# Side-chain requirements for a minibinder against a Sphingorhabdus HPt domain

A helical surface that mixes nonpolar side chains with hydroxyl and carboxylate groups poses a double problem: a binder has to cover the nonpolar parts while leaving the polar groups with either water or a hydrogen-bonding partner. The site studied here, on an HPt domain-containing protein from Sphingorhabdus, was such a surface.

Target sequence: MKYDHDQLLMVRAELGELIEALAMTAYDANPLQFLMRLEQVRETAARHGLTAISEIAATFEAALQRFGAQGSRAVTDSFLSIMGDAVGIAHLHPAASEALLASVAIRLGG

Starting minibinder, 64 residues: MAASRSGRRRRRRRARRSLLEAAAFLFDALSKIFQRGFGMSPAEARRLLERNSRPFREELRRLD

All structures and effects on binding described here were computed, not measured. Each round applied its edits to the parent, the best design up to that point. Target residues are labelled as such, and all others belong to the binder.

## Helix 1 and the following loop

Round 1 introduced L30F+F34M in helix 1, where L30 lay against target I56, T59 and F60, and F34 against target I56, I82 and A86. The variant ranked far worse and was dropped. F30 exchanged target F60 for target F79 and I82, while M34 kept only target I56. Thinner packing at position 34 may have outweighed the new ring's reach.

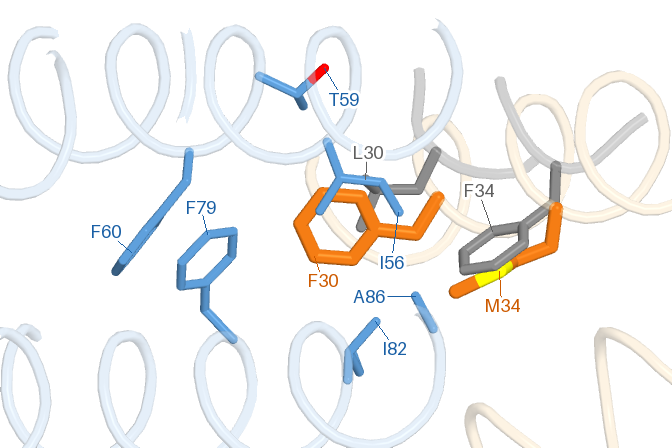
L30F+F34M near target I56, F79, I82 and A86, with old side chains gray, new ones orange and target residues blue. Dashes in these pictures mark polar contacts in a single prediction; some don't hold up in repeat predictions, and the text doesn't count them.

Round 2 paired R14E+M40L. R14 in helix 1 had no stable partner, and loop residue M40 grazed target I89. Computed binding was essentially unchanged, so the parent stayed. E14 remained free and L40 met target L101, a contact that apparently added little.

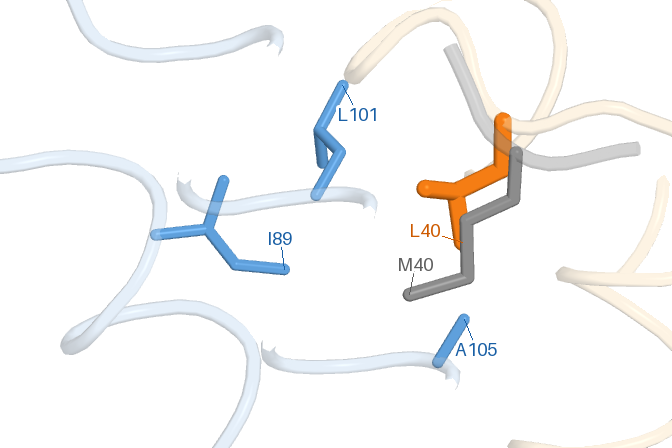
M40L with target I89, L101 and A105.

In round 3, S18N+L26F+M40L combined that loop edit with two in helix 1, where S18 touched target F67 and L26 touched target T59, F60, A63 and V75. The variant ranked better and became the parent. N18 met target Q70, L40 had no lasting contact, and F26 settled against target S78, F79 and I82. L30 also gained target F79 and I82, and L48 gained the latter. Fuller coverage of this nonpolar patch was a plausible cause, although no edit was tested alone.

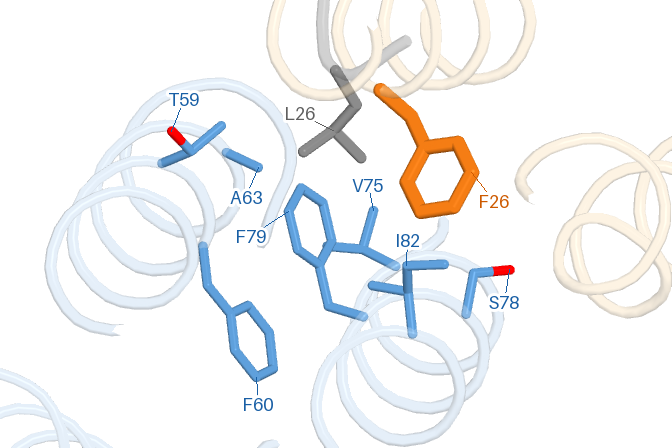
L26F among target T59, F60, S78, F79 and I82.

## The early turns of helix 1 and the face of helix 2

Round 4 made R14Y+N18E+A29V in helix 1. R14 was free, N18 rested on target Q70, and A29 brushed target T59. The calculation strongly disfavored the result. The binder shifted, with Y14 still free, E18 only skimming target R66, and F25 losing target T59 and A63. Branched valine, a poorer helix former than alanine, gained no packing and may have disturbed the fit.

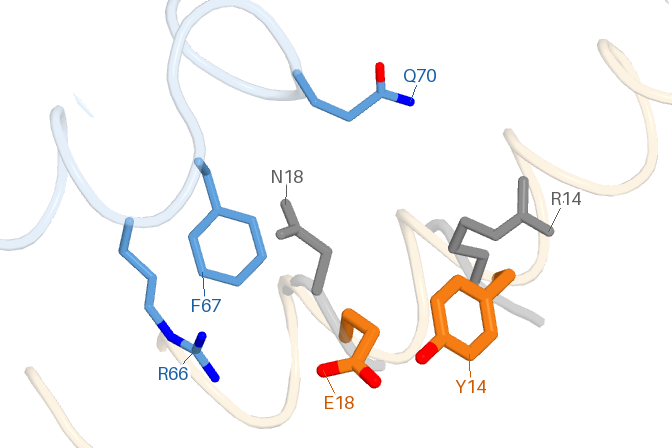
N18E+R14Y with target R66, F67 and Q70.

Round 5, R14H+E44D+S53F, changed two residues without steady contacts, along with S53 in helix 2, which grazed target S78. Computed binding fell sharply. H14 and D44 stayed unengaged and F53 reached target I82, but the binder moved and F25 again lost target T59 and A63. The added ring may have levered it out of position.

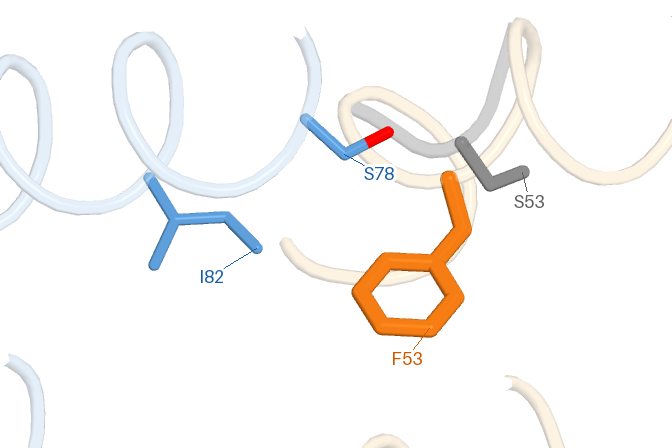
S53F beside target S78 and I82.

Round 6 tested A22M+F26H+R51V. A22 touched target F67, F26 covered target S78, F79 and I82, and R51 in helix 2 skimmed the target's C-terminal end. The variant ranked far worse. No reliable binding geometry emerged, leaving only a conjecture that polar histidine suited the nonpolar patch poorly.

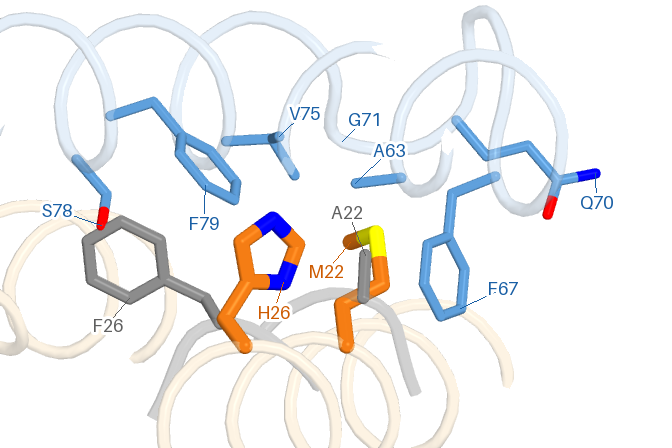
F26H+A22M with target F67, V75, S78 and F79.

## The nonpolar face of helix 1

Round 7 brought N18L+F26L+F38K. N18 touched target Q70, F26 occupied its patch, and F38, at the end of helix 1, lay on target A52, A86, I89 and A90. The edits were predicted to destabilize the complex greatly. In an altered pose, L18 kept target Q70, L26 returned to target F60, A63 and V75, and K38 hardly reached target E98. Lysine was probably a poor substitute for a ring on a nonpolar surface, though the loss of F26 could also have mattered.

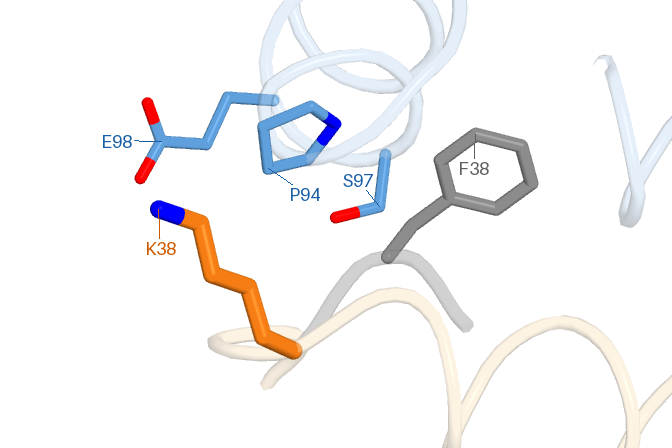
F38K with target P94, S97 and E98, the old binder laid onto the new pose.

Round 8 tried E21L+F25I+F26W. Besides F26, this replaced E21, which touched target F67, and F25, which spanned target T59, A62, A63 and F67. The variant was expected to be a much weaker binder. L21 and W26 retained their predecessors' partners, but I25 kept only target F67, and N52 and P55 lost contacts with target S78. Isoleucine was perhaps too short, or tryptophan bulky enough to displace helix 2.

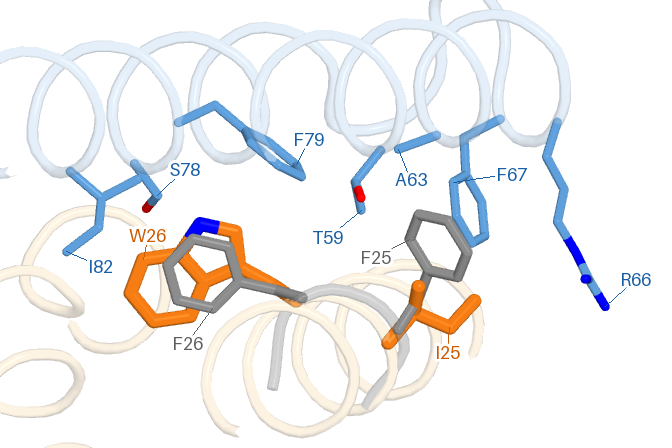
F25I+F26W with target T59, A63, F67, F79 and I82.

Round 9 combined L30F+F38L+F56I. L30 contacted target I56, T59, F79 and I82, F38 sat on its alanine-rich patch, and F56 in helix 2 covered target A74, V75 and S78. Computed binding went down steeply. F30 and I56 of the binder kept the same partners, but L38 lost target A90, and F34 lost target I56 and A86. As in round 1, a ring at position 30 coincided with poorer packing at 34, suggesting crowding.

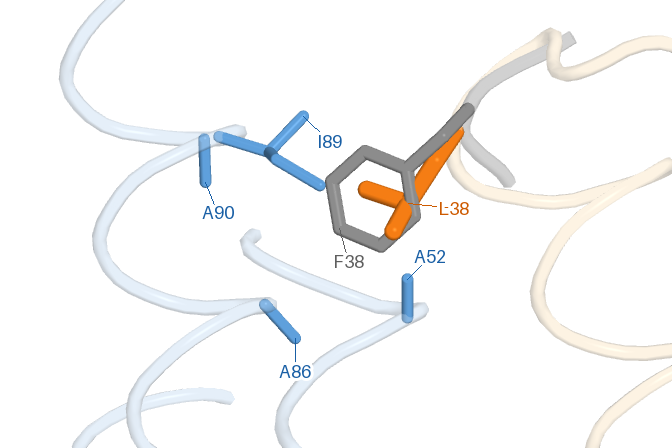
F38L with target A52, A86, I89 and A90.

In round 10, A22N+I33V+R51M altered A22 beside target F67, I33 on target A52, E55 and I56, and the loosely engaged R51. The combination was heavily disfavored by the calculation. It could not be placed with confidence, so contacts offered no explanation.

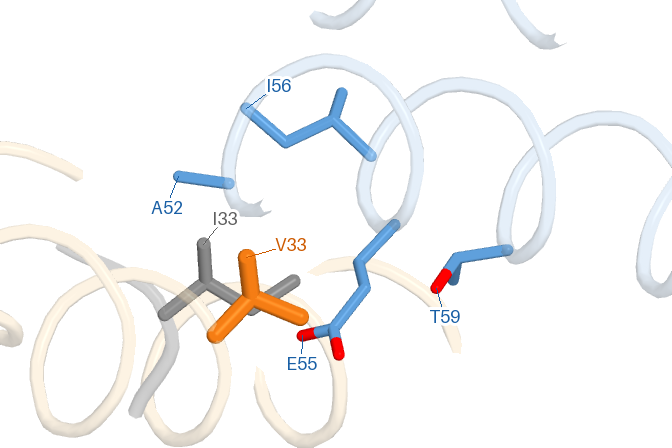
I33V with target A52, E55, I56 and T59.

## The contact faces of both helices

Round 11 applied L48E+N52A+F56Y to helix 2. L48 touched target I82 and D85, N52 hydrogen-bonded to target S78, S81 and D85, and F56 covered target A74, V75 and S78. The design ranked far worse and had no dependable pose. Removing the amide while adding a carboxylate near target D85 was a possible cause.

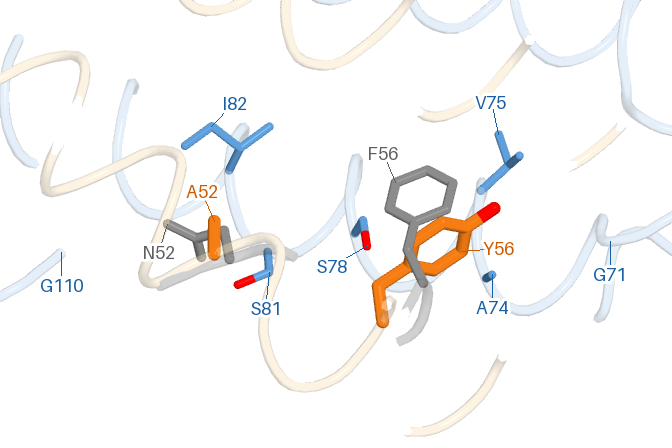
F56Y+N52A with target A74, V75, S78 and S81, the variant laid onto the earlier design's pose.

Round 12 made L30M+F38R, at the leucine bridging target I56 and F79 and the ring on target A52, A86, I89 and A90. A much weaker binder was predicted. The pose changed, M30 lacked the contact with target F79, and R38 found no stable partner. This echoed round 7 and suggested that charge was unsuitable at position 38.

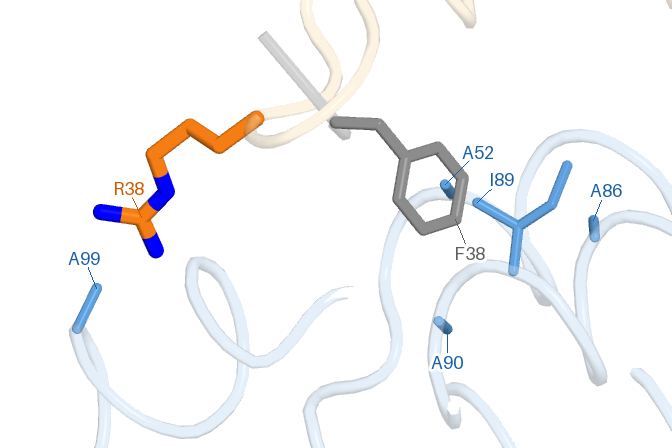
F38R with target A52, A86, I89 and A90.

Round 13, E21N+A22F+F56A, changed two neighbours of target F67 and the ring on target A74, V75 and S78. Computed binding dropped far below the parent's. N21 kept its partner and F22 spread over target F60, A63, L64, F67 and V75, but A56 scarcely reached the target and L30 lost target T59 and F79. The new packing apparently could not repay the losses.

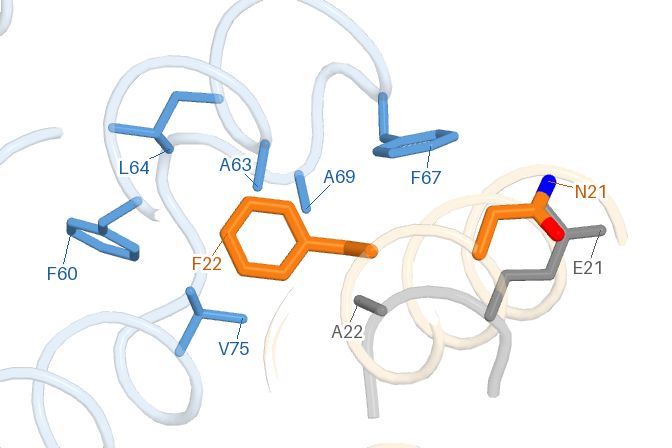
A22F+E21N with target F60, A63, L64, F67 and V75.

Round 14 introduced E21A+F25Y+R51A. E21 and F25 shared target F67, F25 also covered target T59, A62 and A63, and R51 was marginal. The variant ranked far worse. A21 held its contact and A51 met target V104 and L108, but Y25 kept only target A63 and F67, and F26 lost target S78 and I82. Central packing seemed to have been traded for less useful peripheral contacts.

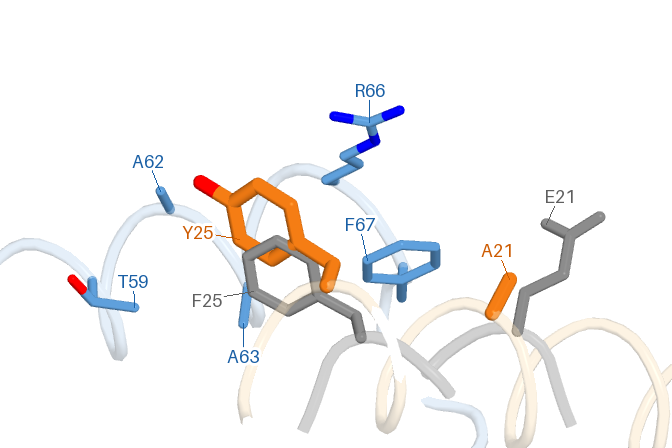
F25Y+E21A with target T59, A62, A63 and F67.

Round 15 tested N18L+F26M+G37I, replacing N18 on target Q70, F26 on target S78, F79 and I82, and G37, which grazed target A52. The calculation strongly disfavored it and gave no trustworthy pose. Isoleucine may have strained the end of the helix, where glycine often permits a turn.

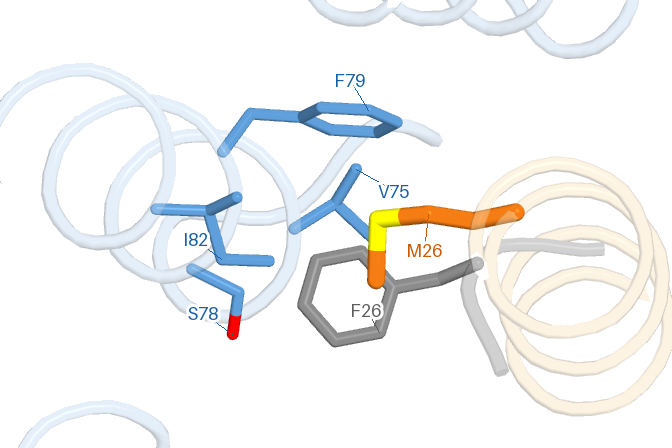
F26M with target V75, S78, F79 and I82.

## Helix 2 and its neighbours across the interface

In round 16, E21K+P55K replaced E21 on target F67 and P55 on target A74, D77 and S78. The pair was predicted to destabilize the complex severely. Without a credible pose, the cause remained unclear, and there was no evidence of a salt bridge to target D77.

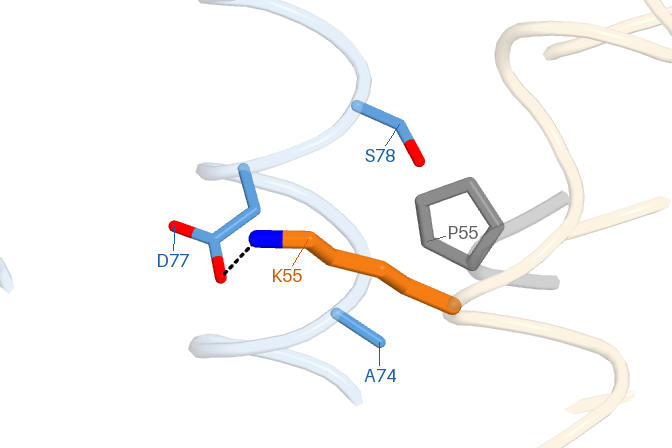
P55K with target A74, D77 and S78.

Round 17 made E44L+L48I+L49H in helix 2. E44 had no steady partner, both leucines touched target I82, and L48 also touched target D85. The variant ranked far worse, and its placement was uncertain. A polar ring and a differently branched side chain may have disrupted packing around target I82.

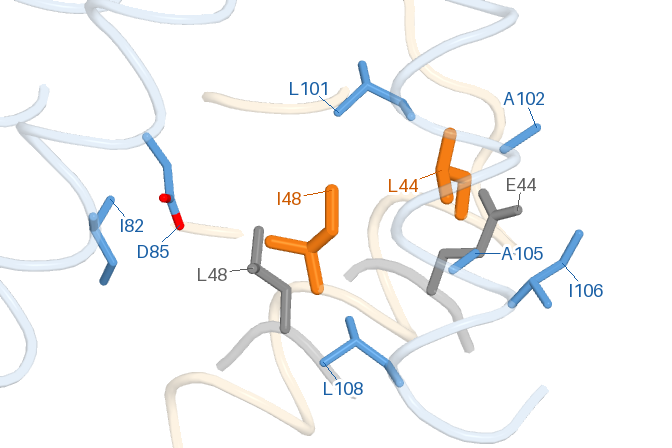
L48I+E44L with target I82, D85, L101 and A105.

Round 18 paired L30M+E59A. L30 lay on target I56, T59, F79 and I82, while E59 in helix 2 brushed target A74. Computed binding went up, and the variant became the parent. Both positions kept their partners, N52 gained a hydrogen bond to the backbone of target I82, and L48 lost its contact with that residue. Flexible methionine may have eased the fit, or alanine may have helped by favoring the helix and removing a charge. The edits were not separated, but the result pointed to F38R as the likelier problem in round 12.

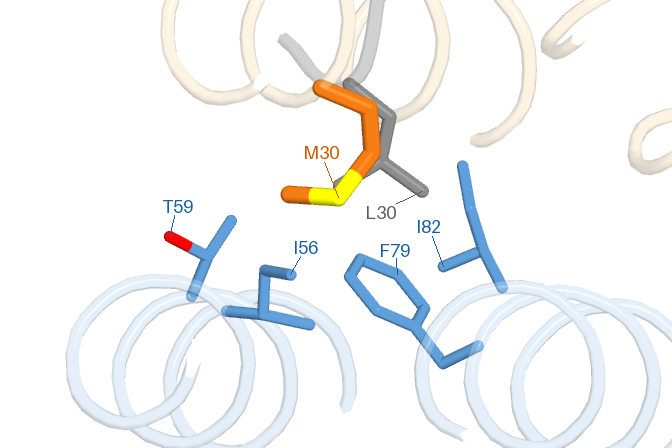
L30M with target I56, T59, F79 and I82.

## The interface as a whole

The round 18 design was the best overall. It carried S18N+L26F+L30M+M40L+E59A, ranked far better than the start, and had a confidently predicted interface.

Final sequence: MAASRSGRRRRRRRARRNLLEAAAFFFDAMSKIFQRGFGLSPAEARRLLERNSRPFREALRRLD

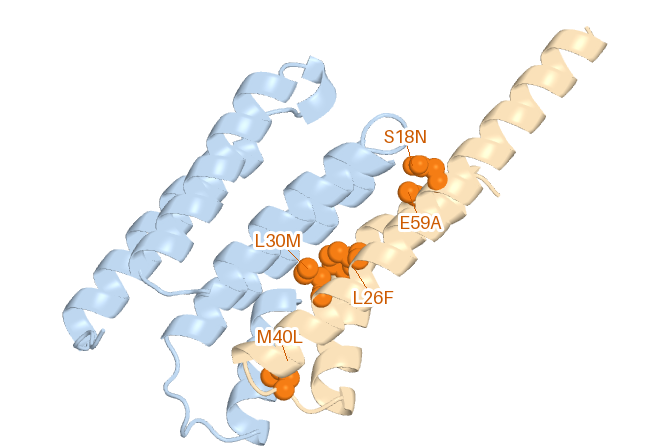
The final complex, with the target pale blue, the binder pale orange and side chains that differ from the start as orange spheres.

The predictions favored a continuous nonpolar face on helix 1. It placed phenylalanine at 25 over target T59, A63 and F67, phenylalanine at 26 over target S78, F79 and I82, and a flexible, nonaromatic side chain at 30. I33, F34 and F38 extended this face across target A52, I56, A86 and I89. Polar contacts flanked it: N18 hydrogen-bonded to the backbone of target F67 and Q70, and R36 formed a salt bridge with target E55. On helix 2, the favored design kept the N52 amide for target S81 and D85, with P55 and F56 covering the surface around target A74 and S78.

The calculation disfavored variants with a charge at 38, a ring at 30, or a replacement for any of the phenylalanines at 25, 26, 34, 38 and 56. Added bulk at 22 or 53 made new contacts, but only in designs that lost established ones and ranked far worse. Because the edits always came in groups, these preferences were inferred from combinations and were not established for single residues.